An arginine stands out at the centre of this site: a long, positively charged side chain in a loop, next to a strand whose exposed residues are mostly greasy. What does a binder need to place against it? The target is a class II glutamine amidotransferase from Nocardia cyriacigeorgica, and the binder is a nanobody, a single antibody domain that reaches out with three loops, CDR1, CDR2 and CDR3. All structures and effects here are calculated from predicted models, not measured, so whether any of these designs really binds is unknown.

Target sequence: MGRPPPADALRLLLTAVLAHAPAARLNFLLGDGSTIWATAWEHALSALVTDDYAIVASEPYDADPRWRPIPEHSLVCAAPGRLTIEPLDRAVNE

Starting nanobody: DVQLVESGGGLVQPGGSLRLSCAYSGSGYILEYMDWYRQAPGKERELVAGITPSRTGGADSTNYADSVKGRFTISRDSAKNTVYLQMNSLKPEDTAVYYCNALLRKGGIKELYWGQGTQVTVSS

Predicted structure:
Amino acid sequence: MGRPPPADALRLLLTAVLAHAPAARLNFLLGDGSTIWATAWEHALSALVTDDYAIVASEPYDADPRWRPIPEHSLVCAAPGRLTIEPLDRAVNE
Amino acid sequence: DVQLVESGGGLVQPGGSLRLSCAYSGSGYILEYMDWYRQAPGKERELVAGITPSRTGGADSTNYADSVKGRFTISRDSAKNTVYLQMNSLKPEDTAVYYCNALLRKGGIKELYWGQGTQVTVSS
Repeated sequence: MGRPPPADALRLLLTAVLAHAPAARLNFLLGDGSTIWATAWEHALSALVTDDYAIVASEPYDADPRWRPIPEHSLVCAAPGRLTIEPLDRAVNE
Repeated sequence: DVQLVESGGGLVQPGGSLRLSCAYSGSGYILEYMDWYRQAPGKERELVAGITPSRTGGADSTNYADSVKGRFTISRDSAKNTVYLQMNSLKPEDTAVYYCNALLRKGGIKELYWGQGTQVTVSS
């Protein structure tokens, strides 16, 4: 058994919110001091990841060319030197 | 499993040239972007150049650190899954380990990968 990954927890939370409020526009963020997990659901999100730090924000606040827009309906995991982006709608067609 | 493999480093005199390659392996991976970083002894790793493939068939988007503009050129060969860094007019200050850093997509999932590094030494 292990603890559920934070990404799975965010997927469950989003599912529960959308079941109650299907027109919701929201991004959740969860951090443990070293890693950020975030959802991009009907609201803009961007990430900047270097070997030294990771930032997740609604929009870039400087002109660093490493800012990356996060696609709609995505789950992001970001930490220094690490970035993963996957669909929230599960890639059942993949 | 995916691998980023840098090559092309070596020893060169000031004013010389080198071409670094970063090849990514693995069936079905699509390059989202690739950056070259470098790290000199005792210094922090710094961005050198980046390339983002065009999604529409136009020119790729590129960017360069001020210290290398006009001397280094980043490019790619999509058929070979390889990104190049052409380094001309090399200076001793360019001595560093060079790393490639790529965001690759497969199955709808994008993930960041780092190469092992290749040494570039510019010495008179």

Numbering simply runs along each chain as shown. The arginine is the target's Arg68. Close by lie Arg66, the strand from Arg82 to Pro87, and an acidic pair, Asp51 and Asp52. The starting nanobody is the first baseline. Each step applies its changes to the current baseline, and the result replaces that baseline only if it is predicted to bind better. Try to guess each answer before reading it.

What happens when two CDR3 residues change together, Gly107 to Arg and Lys110 to Leu? Predicted binding is greatly reduced, so the baseline stays. In the baseline, the binder's Lys110 pairs backbone to backbone with the target's Ile85 and also lies against it, while Gly107 has no lasting contact. The changed design has no trustworthy placement, so its new contacts cannot be read. Leucine should tolerate a greasy neighbour like Ile85, so the contacts do not explain the loss.

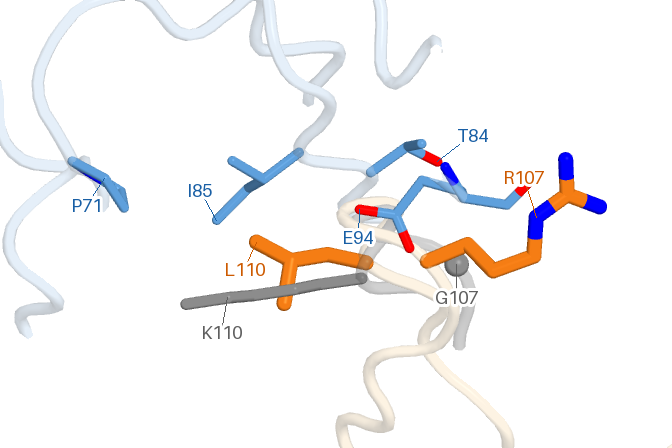
Lys110 to Leu and Gly107 to Arg, laid onto the earlier pose, with the target's Pro71, Thr84, Ile85 and Glu94; the old side chain is gray, the new one orange and the target blue. The close-ups each come from a single predicted structure, whose polar contacts are dashed; only those that persist from model to model count as bonds in the text.

And if only Leu103, also in CDR3, changes to Arg? The calculation disfavors it, a plain loss, and the baseline is kept. Leu103 only grazes the target's Leu83, and the arginine's position is not predicted reliably. One likely reason is that a charged side chain is a poor partner for greasy Leu83, with the positive Arg68 also in the neighbourhood.

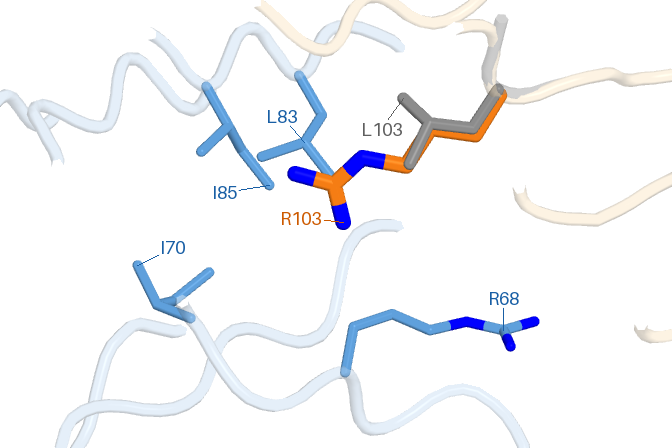
Leu103 to Arg, laid onto the earlier pose, with the target's Arg68, Ile70, Leu83 and Ile85.

Does a gentler pair do better, Leu103 to Val with Gly107 to Asn? This design is predicted to bind much more weakly, and the baseline does not move. Valine keeps the greasy character of Leu103 but is smaller, which may cost some of an already slight touch on Leu83. Gly107 had no steady contact to lose, and the two effects cannot be separated.

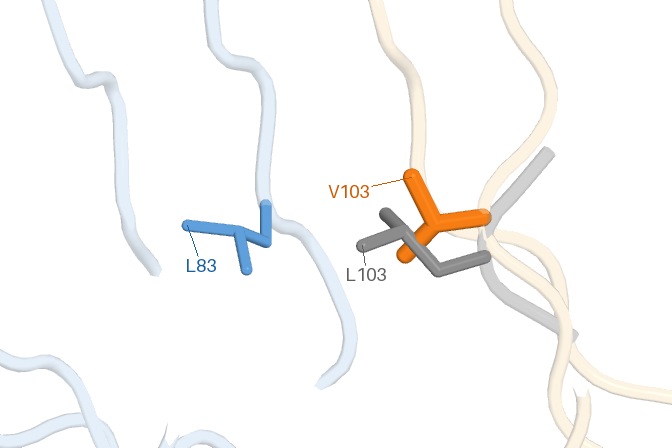
Leu103 to Val, with the target's Leu83.

Consider three changes at once: Asp35 to Thr in CDR1, plus Gly107 to Arg and Lys110 to His in CDR3. The result is a large predicted loss, and the baseline remains. Asp35 forms a salt bridge with the target's Arg68, and threonine, which carries no charge, cannot replace it. That probably contributes, though the other two changes may matter as much.

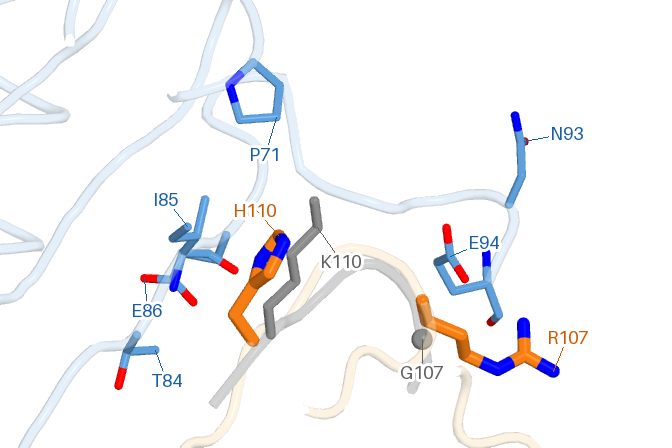
Lys110 to His and Gly107 to Arg, laid onto the earlier pose, with the target's Pro71, Thr84, Ile85, Glu86, Asn93 and Glu94.

What if Gly107 to Arg is joined instead by Ile109 to His, its near neighbour in CDR3? Binding is again predicted to drop sharply, leaving the baseline in place. Ile109 rests against the target's Glu86 in the baseline, but the new design settles into no dependable arrangement. The contacts do not show which change does the harm.

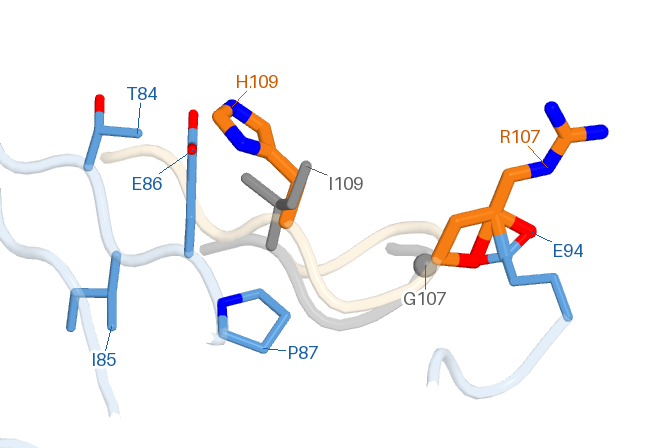
Ile109 to His and Gly107 to Arg, with the target's Thr84, Ile85, Glu86, Pro87 and Glu94.

Now CDR1 takes two arginines, Tyr33 to Arg and Asp35 to Arg, while Gly107 changes to Ala in CDR3. How does the design fare? It is strongly disfavored by the calculation and is not carried forward. Tyr33 lies against the target's Arg68 and Asp35 holds it by a salt bridge. Putting positive charges in both places probably sets like against like, although the alanine cannot be ruled out as a contributor.

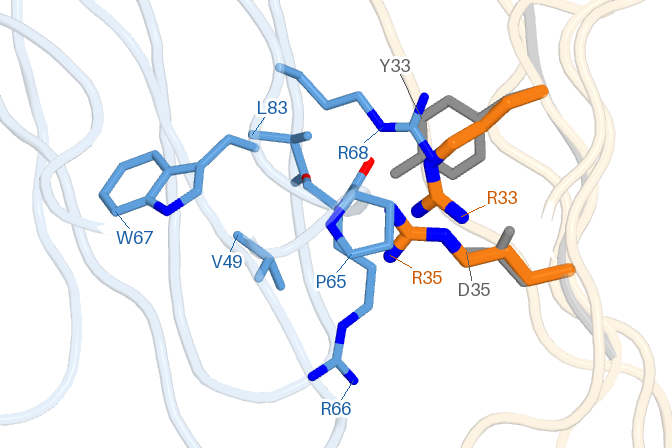
Tyr33 to Arg and Asp35 to Arg, laid onto the earlier pose, with the target's Val49, Pro65, Arg66, Trp67, Arg68 and Leu83.

Can Thr56 to Asp in CDR2, Leu103 to Met and Lys110 to Leu improve matters together? Predicted binding falls a long way, and the baseline holds. Thr56 has no steady partner on the target, Leu103 only brushes Leu83, and Lys110 is the residue paired with Ile85. Methionine and leucine are both greasy, so polarity alone does not account for the result, and the contacts offer no clear reason.

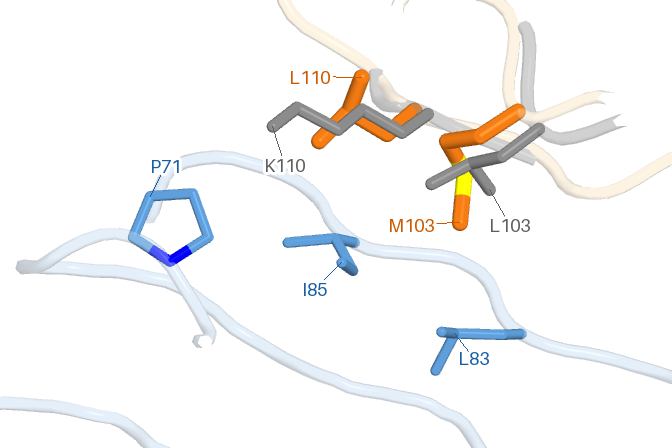
Lys110 to Leu and Leu103 to Met, with the target's Pro71, Leu83 and Ile85.

Next come two adjacent CDR3 positions, Ile109 to Thr and Lys110 to His. Is the pair tolerated? No: it is predicted to diminish binding severely, and the baseline is unchanged. Ile109 sits on Glu86 and Lys110 on Ile85. Threonine is smaller and more polar than isoleucine, so lost greasy surface is a possible cause, but the histidine changes at the same time.

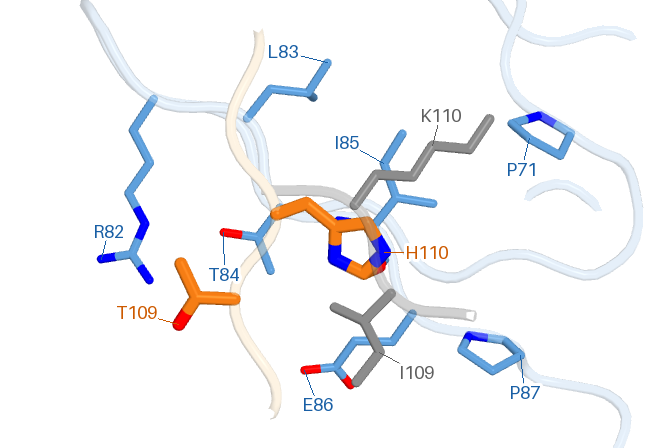
Lys110 to His and Ile109 to Thr, with the target's Pro71, Arg82, Leu83, Thr84, Ile85, Glu86 and Pro87.

What does Tyr33 in CDR1 contribute? Tyr33 to Gly, made alone, tests it. The change brings a large predicted loss, and the baseline stays. Because nothing else differs, the loss belongs to this position. Glycine has no side chain to set against the target's Arg68, whereas tyrosine offers a broad aromatic ring, and that missing contact is the likely reason.

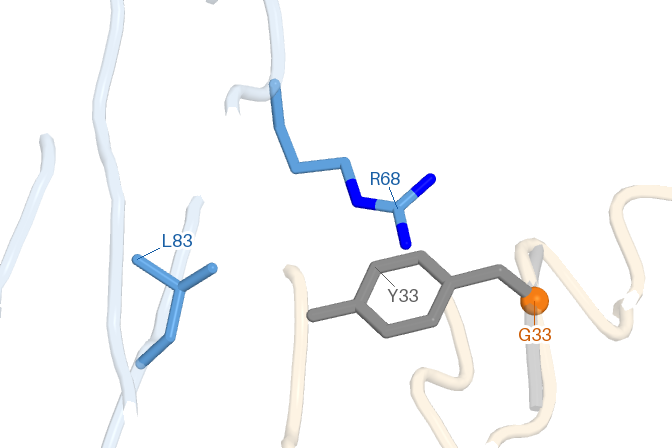
Tyr33 to Gly, laid onto the earlier pose, with the target's Arg68 and Leu83.

Suppose Tyr33 changes to Asp, Thr52 to Asn in CDR2 and Leu112 to Phe in CDR3. Does the new set help? The design is predicted to bind far more weakly and is dropped. Tyr33 and Thr52 both engage Arg68, Thr52 through a hydrogen bond. Leu112 lies on Arg82 and Leu83 and pairs with Leu83 backbone to backbone. An acid facing Arg68 is sensible chemistry, so the trouble may lie in one of the other changes, but this step cannot say which.

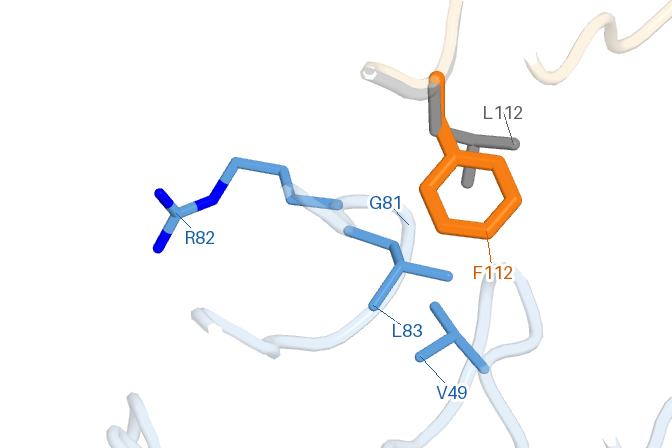
Leu112 to Phe, laid onto the earlier pose, with the target's Val49, Gly81, Arg82 and Leu83.

Would a larger ring at one end and positive charge at the other suit the site, with Tyr33 to Trp, Ile109 to Arg and Lys110 to Arg? The calculation shows a plain loss, and the baseline is retained. Tryptophan keeps an aromatic ring for Arg68, and an arginine at 109 could in principle attract Glu86. The contacts therefore leave the loss unexplained.

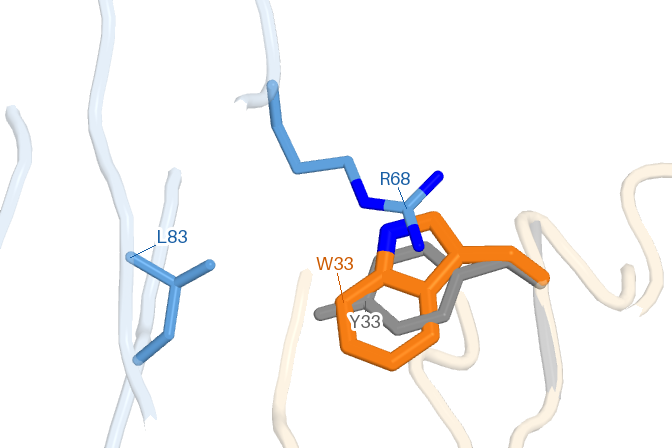
Tyr33 to Trp, laid onto the earlier pose, with the target's Arg68 and Leu83.

How about Lys110 to Arg together with Leu112 to Gly? Binding is predicted to weaken greatly, and the baseline stands. Lysine to arginine preserves the charge, while leucine to glycine removes the whole side chain that lies on Arg82 and Leu83. Losing that greasy contact is a plausible cause, though the pair was not split.

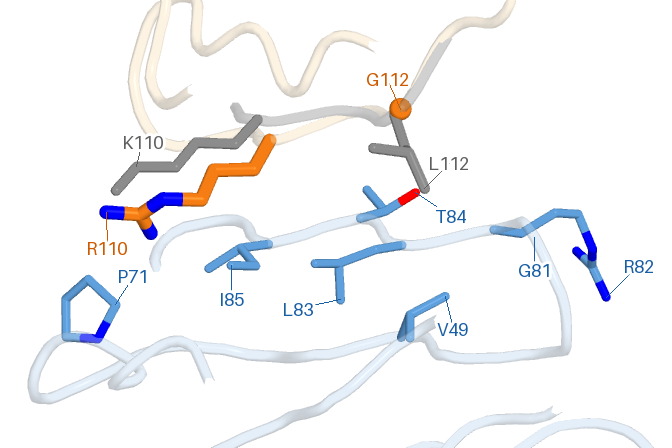
Leu112 to Gly and Lys110 to Arg, laid onto the earlier pose, with the target's Val49, Pro71, Gly81, Arg82, Leu83, Thr84 and Ile85.

Three CDR3 residues change next: Leu103 to Ile, Ile109 to Val and Leu112 to Asp. What is the effect? A large predicted loss follows, so nothing is carried forward. The first two changes swap one greasy residue for another, but the third puts a negative charge where leucine lay against Leu83. That mismatch is the most likely culprit, without being proven.

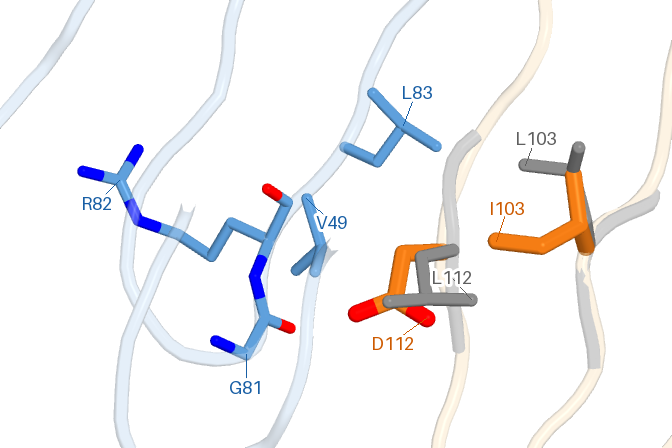
Leu112 to Asp and Leu103 to Ile, laid onto the earlier pose, with the target's Val49, Gly81, Arg82 and Leu83.

What follows from reversing a charge in CDR3, with Arg105 to Glu alone? Predicted binding is improved, and this design becomes the new baseline. Residue 105 has no lasting contact before or after. Elsewhere, the binder's framework residue Arg45, which already lay against the target's Asp51, now forms a salt bridge with it. The contacts do not show how a change at 105 brings this about.

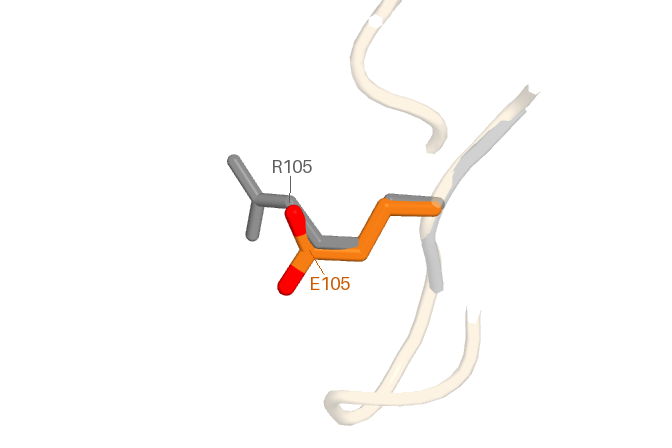
Arg105 to Glu, with no target residue close enough to be drawn.

On that baseline, Tyr33 changes to Asp and Gly108, in CDR3, to Ala. Which way does the prediction move? It favors the pair, a plain gain, and the baseline moves again. Asp33 now forms a salt bridge with Arg68, while the one from Asp35 disappears and Leu103 no longer rests on Leu83. Gly108 touched Ile85, Glu86 and Pro87 only lightly, and Ala108 now sits firmly against Pro87. Opposite charges at 33 and Arg68 probably help, but the two changes share the credit.

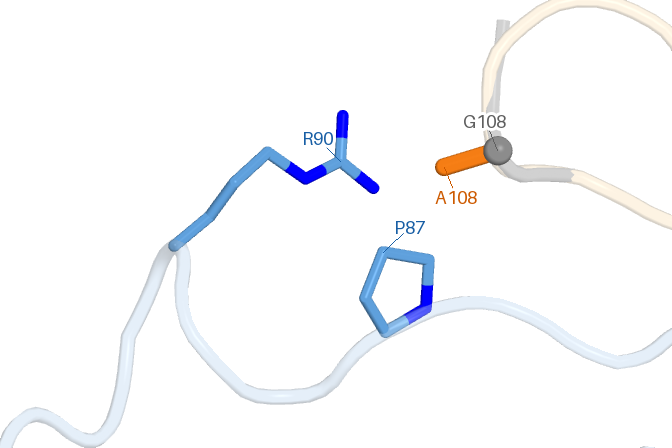
Gly108 to Ala, with the target's Pro87 and Arg90.

Can the improved baseline accept Asn101 to Thr and Leu112 to Phe, both in CDR3? The pair is predicted to bind much more weakly, and the baseline stays put. Asn101 had only a faint contact with Arg68, whereas Leu112 lies on Leu83 and shares a backbone pairing with it. Phenylalanine is greasy too, so its greater size may be the difficulty, if it is the change at fault.

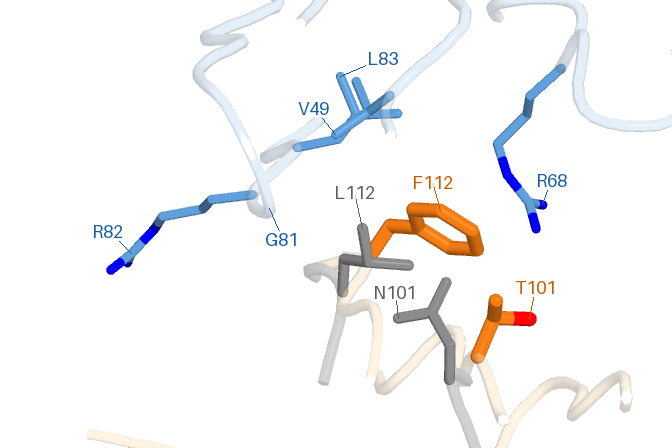
Leu112 to Phe and Asn101 to Thr, with the target's Val49, Arg68, Gly81, Arg82 and Leu83.

Finally, what do Glu32 to Gln in CDR1, Leu103 to Phe and Lys110 to Tyr do together? They are predicted to boost binding, a plain gain, and all three are carried forward. Leu103 lay against Arg68 alone, while Phe103 also covers Leu83 and Ile85. Tyr110 keeps the backbone pairing with Ile85 and adds contact with Pro71. Broader aromatic surface probably suits this mix of greasy residues and arginine. Residue 32 has no steady contact either way, and no change here was tested alone.

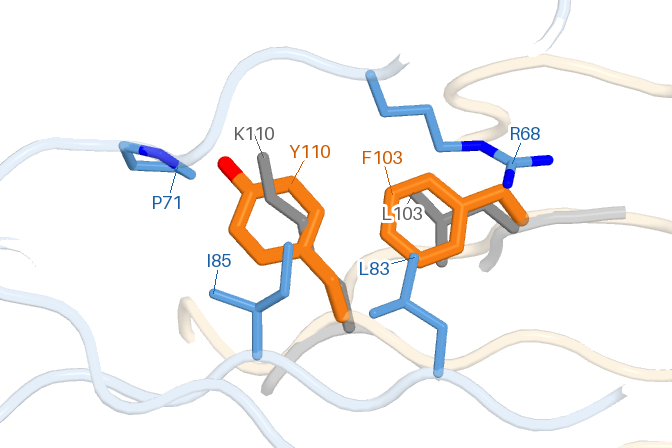
Lys110 to Tyr and Leu103 to Phe, with the target's Arg68, Pro71, Leu83 and Ile85.

Which design is the overall best? It is this one, predicted to bind far more tightly than the starting nanobody, with a confidently modelled interface. It carries Gln32, Asp33, Phe103, Glu105, Ala108 and Tyr110.

Best design: DVQLVESGGGLVQPGGSLRLSCAYSGSGYILQDMDWYRQAPGKERELVAGITPSRTGGADSTNYADSVKGRFTISRDSAKNTVYLQMNSLKPEDTAVYYCNAFLEKGAIYELYWGQGTQVTVSS

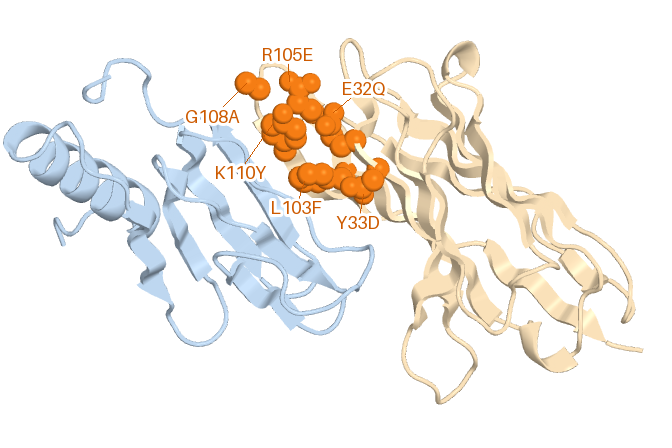
The whole final complex, with the target in pale blue, the binder in pale orange and the side chains that differ from the start as orange spheres.

What, then, does this target want from a binder? For Arg68, the predictions favor a negative charge or an aromatic ring close by. Position 33 matters on its own, since glycine there costs a great deal. Aspartate at 33 appears in one design that loses and one that gains, so its value seems to depend on its companions. Arginines at 33 and 35 together are best avoided.

For the strand from Arg82 to Pro87, the predictions favor greasy and aromatic cover from CDR3. Leucine at 112 is worth keeping: phenylalanine, glycine and aspartate all appear only in designs that lose, though always with other changes. Phenylalanine at 103 and tyrosine at 110 belong to the best design, but they arrived together. Arginine at 103 is harmful by itself, and leucine, histidine and arginine at 110 appear only in losing combinations. Alanine at 108 gives Pro87 a small greasy partner. Isoleucine at 109 and glycine at 107 are safest left alone, as no design that changes them gains.

Charge away from the contacts can count too: glutamate at 105 helps on its own, for reasons the contacts do not reveal. The framework also carries part of the interface. Arg45 and Trp114 meet Asp51, Trp114 also bonds to the backbone of Gly81, Tyr37 and Leu47 engage Arg66, and Asn63 lies on Pro65. None of these was varied, so they are sensible to preserve. Glu44 sits near the like-charged Asp52, a possible weak spot that remains untested.